The target is a helix-turn-helix transcriptional regulator from the Terrabacteria group.

Target sequence: MRPAVLALLAEEPRHGYQLMQEIRRRTNDEWRPSPGSIYPILQQLEDEGLVRTAEEGGRRVAHLTEAGREHVAGREEEFAALWESPARDQEPAADRFAALYQQIGELAGAAAQVAHTGSEAQCAEARKILREARRRLYALLADDDSEE

Starting binder sequence: SPYAGLTPAERIEWKQYEWMQHLIFEMVQREFARLAAPLEARHAKAGGAEKEALEQQLDALVDKYGLGYVALLRRLAEDLDYRRAMLRSFFGDQ

Co-folded model of the target and the binder:
Amino acid sequence: MRPAVLALLAEEPRHGYQLMQEIRRRTNDEWRPSPGSIYPILQQLEDEGLVRTAEEGGRRVAHLTEAGREHVAGREEEFAALWESPARDQEPAADRFAALYQQIGELAGAAAQVAHTGSEAQCAEARKILREARRRLYALLADDDSEE
Amino acid sequence: SPYAGLTPAERIEWKQYEWMQHLIFEMVQREFARLAAPLEARHAKAGGAEKEALEQQLDALVDKYGLGYVALLRRLAEDLDYRRAMLRSFFGDQ
């Protein structure tokens, strides 16, 4: 993600939505970034002095600084190759947890169904199930130290 | 070494914090996608002034969720009391 943002800002200043759309366009939608993936990178680049943001026409626009242009200088071929690799998608953190988030979503749906249509006794049992699941997940974290 | 000298309890808290950041990311992403989808659908079919107005709405939405997420992450990193309160909200301390 970081090299893609640098490459696009080297071409012209852009706001966050333009960065997202341009990455999608150049990768034929194989890479579909989110604000949660783009903005931490913009903040990191700004903290490093490579990017600055300014309000222009009621919009926040990101610019390469002089240091940012020096950082990308002579790397044009490297950046051009970014768009030829369709396998460079996804935020690595999102991929690692995608299966867990699916299961969390399904569990939340089941719990909501019990809460909406269940008896008081069924709701009490559902709370017990959820507390036990939480305890077991914490137990996994405690055991992880022995596997490292 | 960031892990040197950490107690087992400190390692759990560190892993919970890492996990919480991922949960917040997914929550922000899902809510953004939910709000953006109808605007993007209309934008794809729109032209002229309506398309431009939808782009401004999408830009504002992207800024809101992007800047809000970064501000939350920064506060979690910089404010230990706030971070621990959020960890208790997500994971409990029982």

All structures and mutation effects here are inferred from computer predictions rather than measured.

## Step 1: Position 63

Q: What does Asp63Ala, in the binder's second helix, do to the starting design?

A: It is predicted to be tolerated, and the starting design remains the incumbent, the best so far. Asp63 hydrogen-bonds to target Tyr39 and rests against target Arg60, whereas alanine only grazes Tyr39. Binder Asp59 also trades a salt bridge with target Arg59 for hydrogen bonds to the backbone of target Gly16 and Tyr17, which may offset the loss.

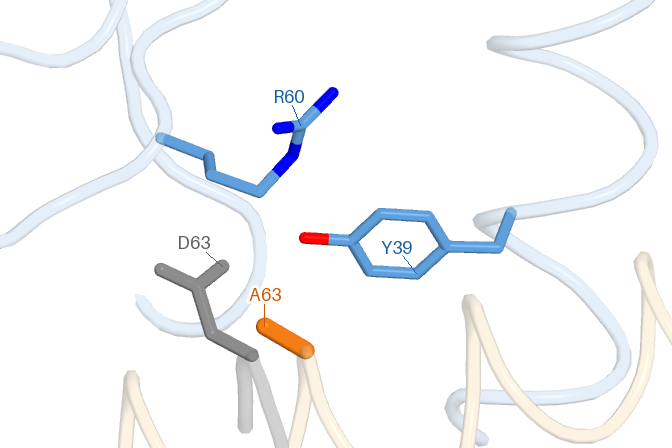
Asp63Ala beside target Tyr39 and Arg60, with the old side chain gray, the new one orange and target residues blue. Throughout, dashed lines are the polar contacts of just the one model drawn; some don't hold up in repeat predictions, and the text doesn't count them.

## Step 2: Position 25

Q: How does Phe25Lys, in the binder's first helix, fare?

A: Predicted binding is stronger, and this variant becomes the incumbent. Phenylalanine lies against target Gly36 and Glu91. Lysine keeps the Gly36 contact, reaches target Ser37 and forms a salt bridge with Glu91, so a positive charge probably suits this acidic neighbor better than a ring does. Elsewhere, binder Gln16 and Glu40 gain hydrogen bonds to target Tyr138 and Tyr17, respectively.

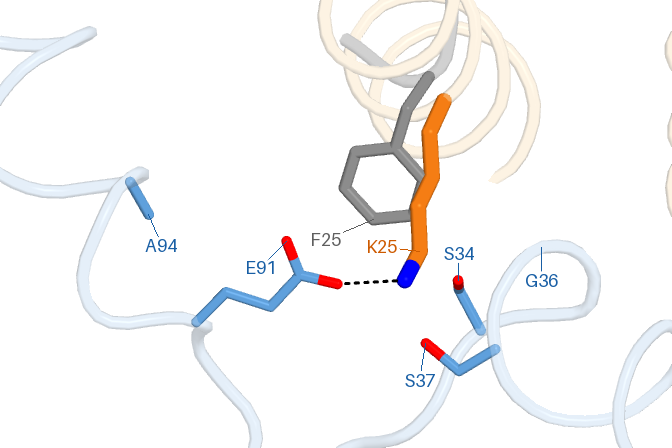
Phe25Lys with target Gly36, Ser37 and Glu91.

## Step 3: Position 3

Q: What follows from Tyr3His, in the binder's N-terminal loop?

A: The variant scores level with the incumbent and is not kept. Either ring only brushes target Glu147, so there seems to be little to gain or lose.

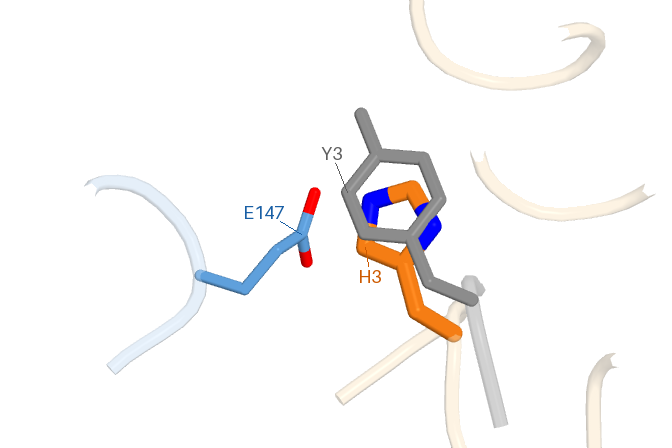
Tyr3His near target Glu147.

## Step 4: Position 40

Q: Glu40Ile puts a branched hydrocarbon in place of an acid in the binder's first helix. What happens?

A: The variant scores far below the incumbent. Glu40 makes a salt bridge with target Arg24 and a hydrogen bond to target Tyr17. Isoleucine can form neither and hardly reaches Tyr17, which likely explains the large drop.

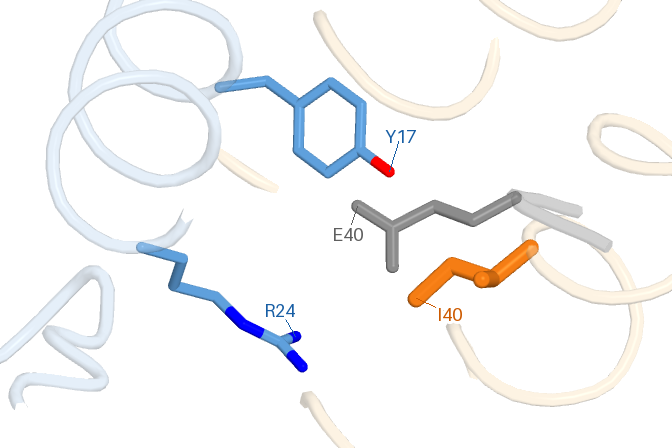
Glu40Ile with target Tyr17 and Arg24.

## Step 5: Position 62

Q: How does Val62Ser, in the binder's second helix, compare with the incumbent?

A: It outperforms the incumbent in silico and is carried forward alongside Lys25. Valine touches target His15, Tyr17, Met20, Pro35 and Tyr39. Serine keeps only the two tyrosines but adds a hydrogen bond to Tyr39, as does the backbone of binder Asp63. Binder Phe32 also meets target Tyr17, and binder Glu55 pairs with target Arg59. A small polar residue may let this region settle more favorably.

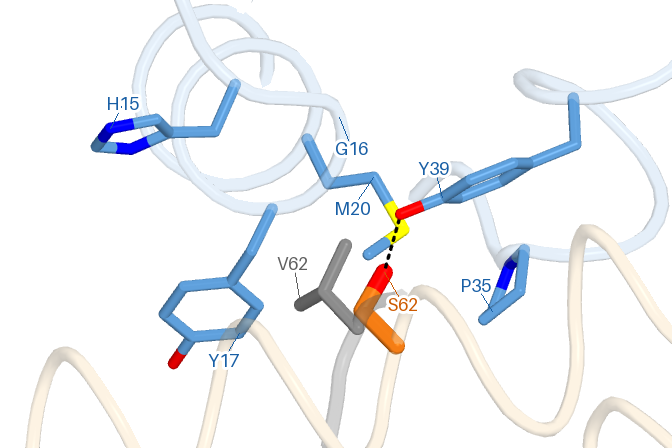
Val62Ser among target His15, Tyr17, Met20, Pro35 and Tyr39.

## Step 6: Positions 3 and 58

Q: What is the effect of Tyr3Ile+Leu58His, in the binder's N-terminal loop and second helix?

A: The pair is predicted to impair binding and is set aside. Tyr3 touches target Asp144 in this incumbent, while Ile3 has no lasting partner. His58 keeps leucine's contact with target Tyr17 and adds a hydrogen bond to it, but binder Glu40 loses its own bond to that tyrosine, and binder Glu55 loses its salt bridge. Histidine may compete with Glu40, although the two mutations' effects cannot be separated.

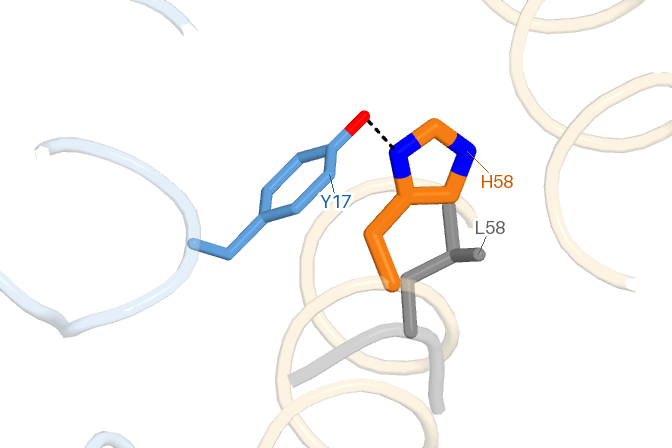
Leu58His beside target Tyr17.

## Step 7: Position 40

Q: Glu40Tyr places an aromatic ring with a hydroxyl in the binder's first helix. How does it do?

A: Predicted binding is much weaker. Tyrosine only skims target Tyr17 and Gln21, giving up glutamate's hydrogen bond to Tyr17 and salt bridge with target Arg24. Together with Glu40Ile, this suggests that the site favors a carboxylate and that bulk is no substitute.

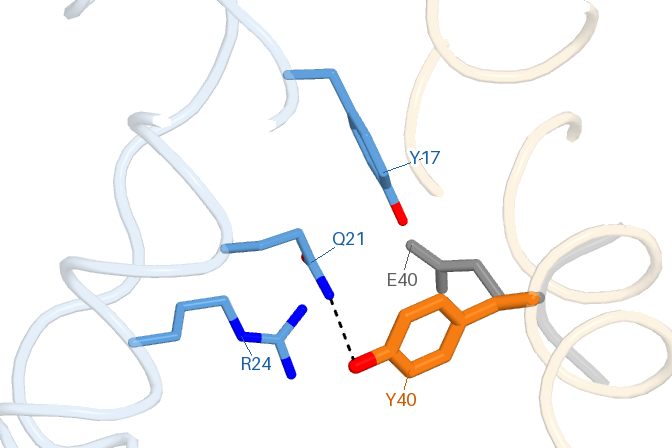
Glu40Tyr with target Tyr17, Gln21 and Arg24.

## Step 8: Position 52

Q: Glu52Gln removes a charge from the binder's second helix. What is the result?

A: Predicted binding is essentially unchanged, and the incumbent stays. Glu52 makes only glancing contact with target Arg59, and glutamine has no consistent partner. The salt bridge from binder Glu55 to Arg59 also disappears, which suggests that it contributes little.

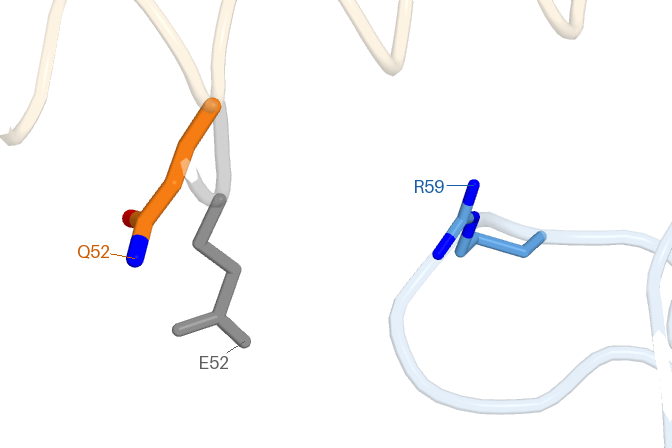
Glu52Gln near target Arg59.

## Step 9: Positions 62 and 69

Q: Where does Ser62Asn+Tyr69Gln, both in the binder's second helix, rank?

A: It underperforms in silico by a wide margin. Asn62 still hydrogen-bonds to target Tyr39, but leans on target Tyr17 and Pro35 instead of both tyrosines. Gln69 gains a hydrogen bond to the backbone of target Gly36 while losing the ring's contact with target Pro40. Binder Lys25 also loses its packing against target Gly36 and Ser37, and binder Asp63 its backbone bond to Tyr39. Extra bulk at 62, the missing ring at 69 or both could be responsible.

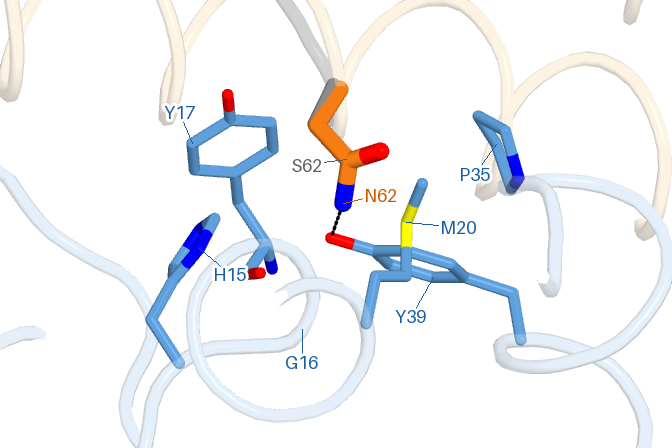
Ser62Asn among target Tyr17, Pro35 and Tyr39.

## Step 10: Positions 11 and 70

Q: Arg11Tyr+Val70Tyr adds a tyrosine to each of the binder's first two helices. What follows?

A: The pair is predicted to be damaging. Arg11 scarcely reaches target Leu141, and Tyr11 makes no stable contact. Val70 fits against target Tyr39, Pro40 and Gln43, whereas Tyr70 loses Tyr39. Binder Trp19 gains contacts with target Tyr101 and Ile104, but the design still falls short. The ring may be too bulky for position 70, though neither mutation is tested alone.

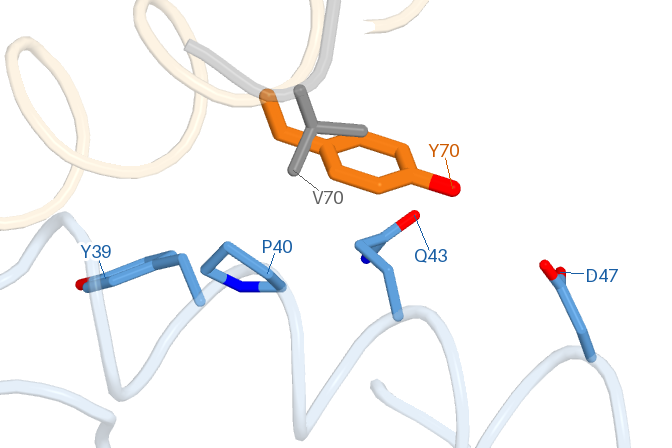
Val70Tyr with target Tyr39, Pro40, Gln43 and Asp47.

## Step 11: Position 30

Q: What does Arg30Asn do in the binder's first helix?

A: It scores about the same as the incumbent and is not adopted. Arginine has no dependable target contact in this incumbent, and asparagine merely brushes target Gly105 and Glu106, apparently too lightly to matter.

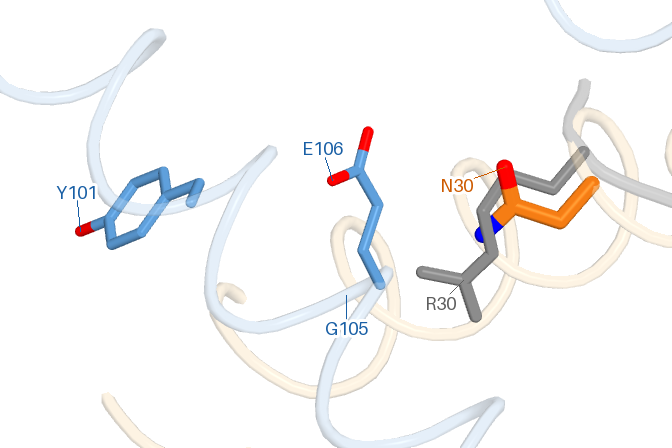
Arg30Asn near target Tyr101, Gly105 and Glu106.

## Step 12: Positions 30 and 69

Q: How does Arg30Ser+Tyr69Phe, in the binder's first and second helices, fare?

A: The combination is predicted to be tolerated, without displacing the incumbent. Neither residue at 30 holds a target contact. Phe69 covers target Gly36 and Pro40 just as tyrosine does, suggesting that the ring does the work here and the hydroxyl is dispensable.

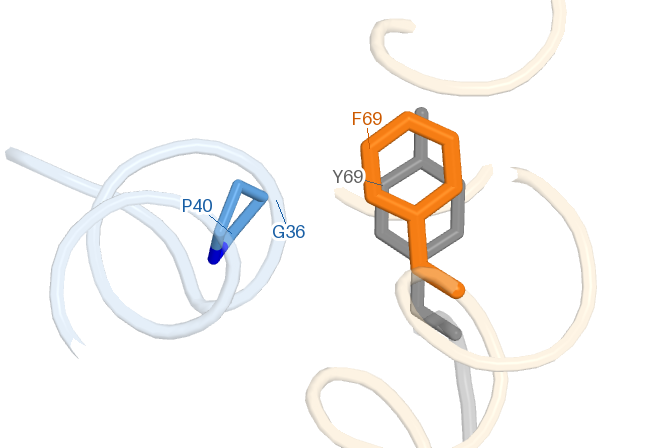
Tyr69Phe beside target Gly36 and Pro40.

## Step 13: Position 22

Q: What happens with His22Val, in the binder's first helix?

A: Predicted binding holds steady, and His22 is retained. Histidine sits against target Ala93, while valine meets target Phe97. Exchanging one nonpolar partner for another appears to be an even trade.

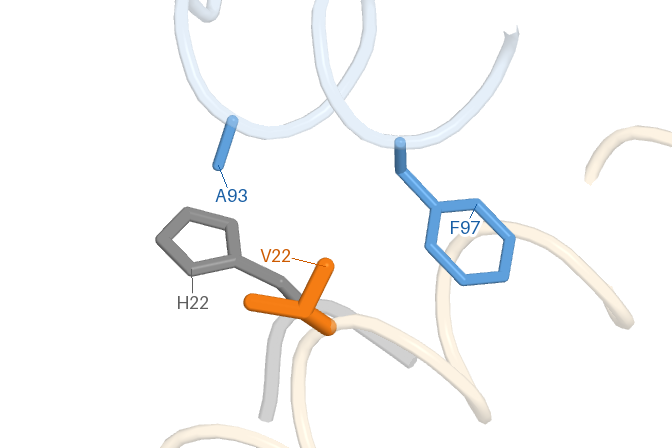
His22Val with target Ala93 and Phe97.

## Step 14: Position 1

Q: Ser1Val alters the binder's first residue. How does it compare?

A: The two designs perform alike in silico, so the incumbent stands. Neither side chain engages the target consistently. Binder Trp19 picks up target Phe97 and binder Glu55 loses its salt bridge, with no evident net effect.

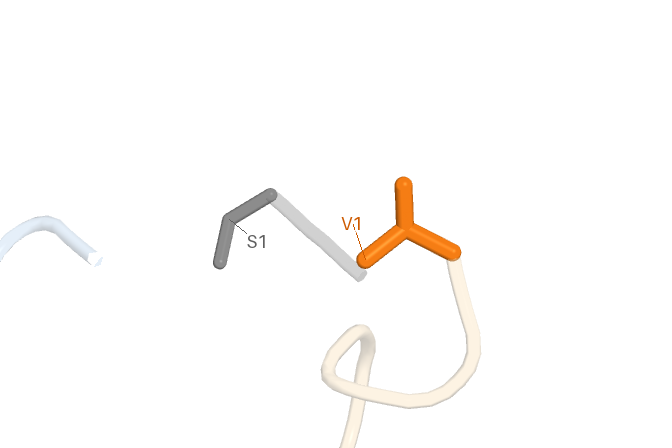
Ser1Val, with the old binder laid onto the new pose and no target residue close enough to draw.

## Step 15: Positions 32 and 67

Q: What is the effect of Phe32Leu+Leu67Pro, in the binder's first and second helices?

A: The variant scores far below the incumbent. Before the change, Phe32 nestles against target Tyr17, Met20 and Pro35, and Leu67 against target Tyr39 and Arg60. Afterward the binder cannot be placed reliably, so there are no new contacts to interpret. Proline tends to disrupt helices, and leucine may underfill the ring's space, but either mutation could account for the result.

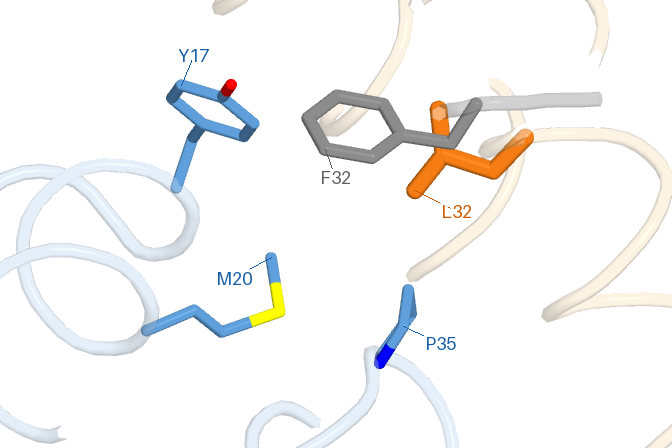
Phe32Leu with target Tyr17, Met20 and Pro35.

## Step 16: Positions 29 and 59

Q: Where does Gln29Asp+Asp59Tyr, in the binder's first and second helices, rank?

A: The pair is predicted to improve binding and joins Lys25 and Ser62 in the new incumbent. Gln29 simply touches target Ser34, while aspartate adds hydrogen bonds to Ser34 and the backbone of target Gly36. Asp59 rests on target His15, whereas tyrosine spreads across target His15, Tyr17, Gln18 and Arg59, hydrogen-bonding to the last two. Binder Lys25 also gains a hydrogen bond to target Ser37, while binder Glu55 loses its salt bridge. Both the short acceptor and the broad ring plausibly help, but their shares are unknown.

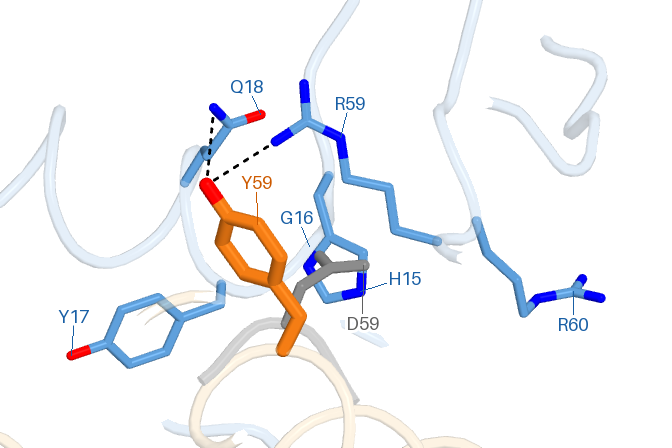
Asp59Tyr among target His15, Tyr17, Gln18 and Arg59.

## Step 17: Position 62

Q: Ser62Leu brings a larger, nonpolar side chain to the binder's second helix. What follows?

A: Predicted binding is weaker, so serine stays. Leucine touches target Gly16, Tyr17, Met20, Pro35 and Tyr39 but cannot make serine's hydrogen bond to Tyr39. Binder Phe32 loses target Met20, and binder Lys25 its bond to target Ser37, although binder Lys15 gains a salt bridge with target Asp144. As with valine, wider nonpolar contact seems worth less here than a compact hydroxyl.

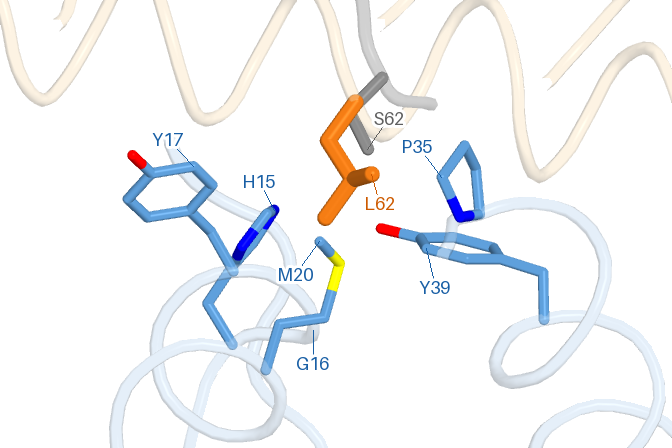
Ser62Leu among target Gly16, Tyr17, Met20, Pro35 and Tyr39.

## Step 18: Positions 59 and 70

Q: How does Tyr59Phe+Val70Met, both in the binder's second helix, do?

A: It scores on a par with the incumbent and is not kept. Phe59 loses the hydrogen bonds to target Gln18 and Arg59 but still lies against them and target His15 and Tyr17. Met70 preserves valine's contacts with target Tyr39, Pro40 and Gln43. Unless the mutations offset each other, the ring at 59 matters more than its hydroxyl.

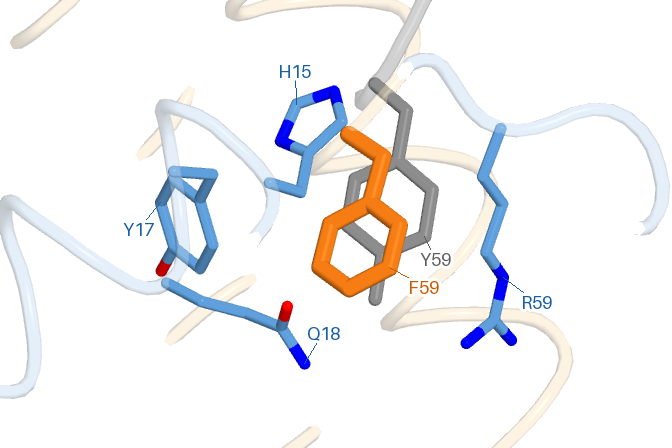
Tyr59Phe with target His15, Tyr17, Gln18 and Arg59.

## What the predictions favor

The best design overall is Phe25Lys+Gln29Asp+Asp59Tyr+Val62Ser, from step 16. It scores far above the starting design, and its interface is predicted with confidence.

Final binder sequence: SPYAGLTPAERIEWKQYEWMQHLIKEMVDREFARLAAPLEARHAKAGGAEKEALEQQLYALSDKYGLGYVALLRRLAEDLDYRRAMLRSFFGDQ

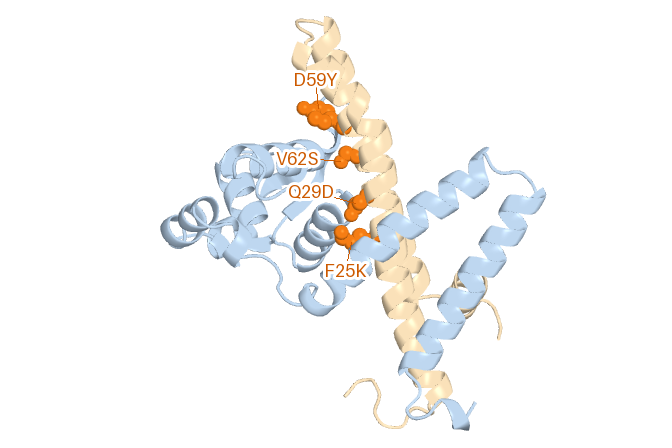
The whole final complex, with the target pale blue, the binder pale orange and side chains that differ from the start as orange spheres.

The predictions favor a binder that covers the target around Tyr17 and from Ser34 to Gln43. On the binder's first helix, they favor lysine at 25, near target Gly36 and Ser37, and glutamate at 40, near target Tyr17 and Arg24. On the second, they favor a small hydrogen-bonding serine at 62, facing target Tyr39. Aspartate at 29 and an aromatic ring at 59 are favored as a pair.

Evidence from paired mutations is less certain, but it supports keeping binder Phe32 and Leu67, an aromatic ring at 69 over target Gly36 and Pro40, and valine or methionine at 70. The substitutions tried at binder positions 1, 22, 30, 52 and 63 make little predicted difference, as does histidine at 3.

The predictions argue against replacing the binder's acid at 40 or filling 62 with a nonpolar side chain. They also give reason for caution with Leu32, His58, Asn62, Pro67, Gln69 and Tyr70 in the binder, each seen only within a pair that underperforms in silico.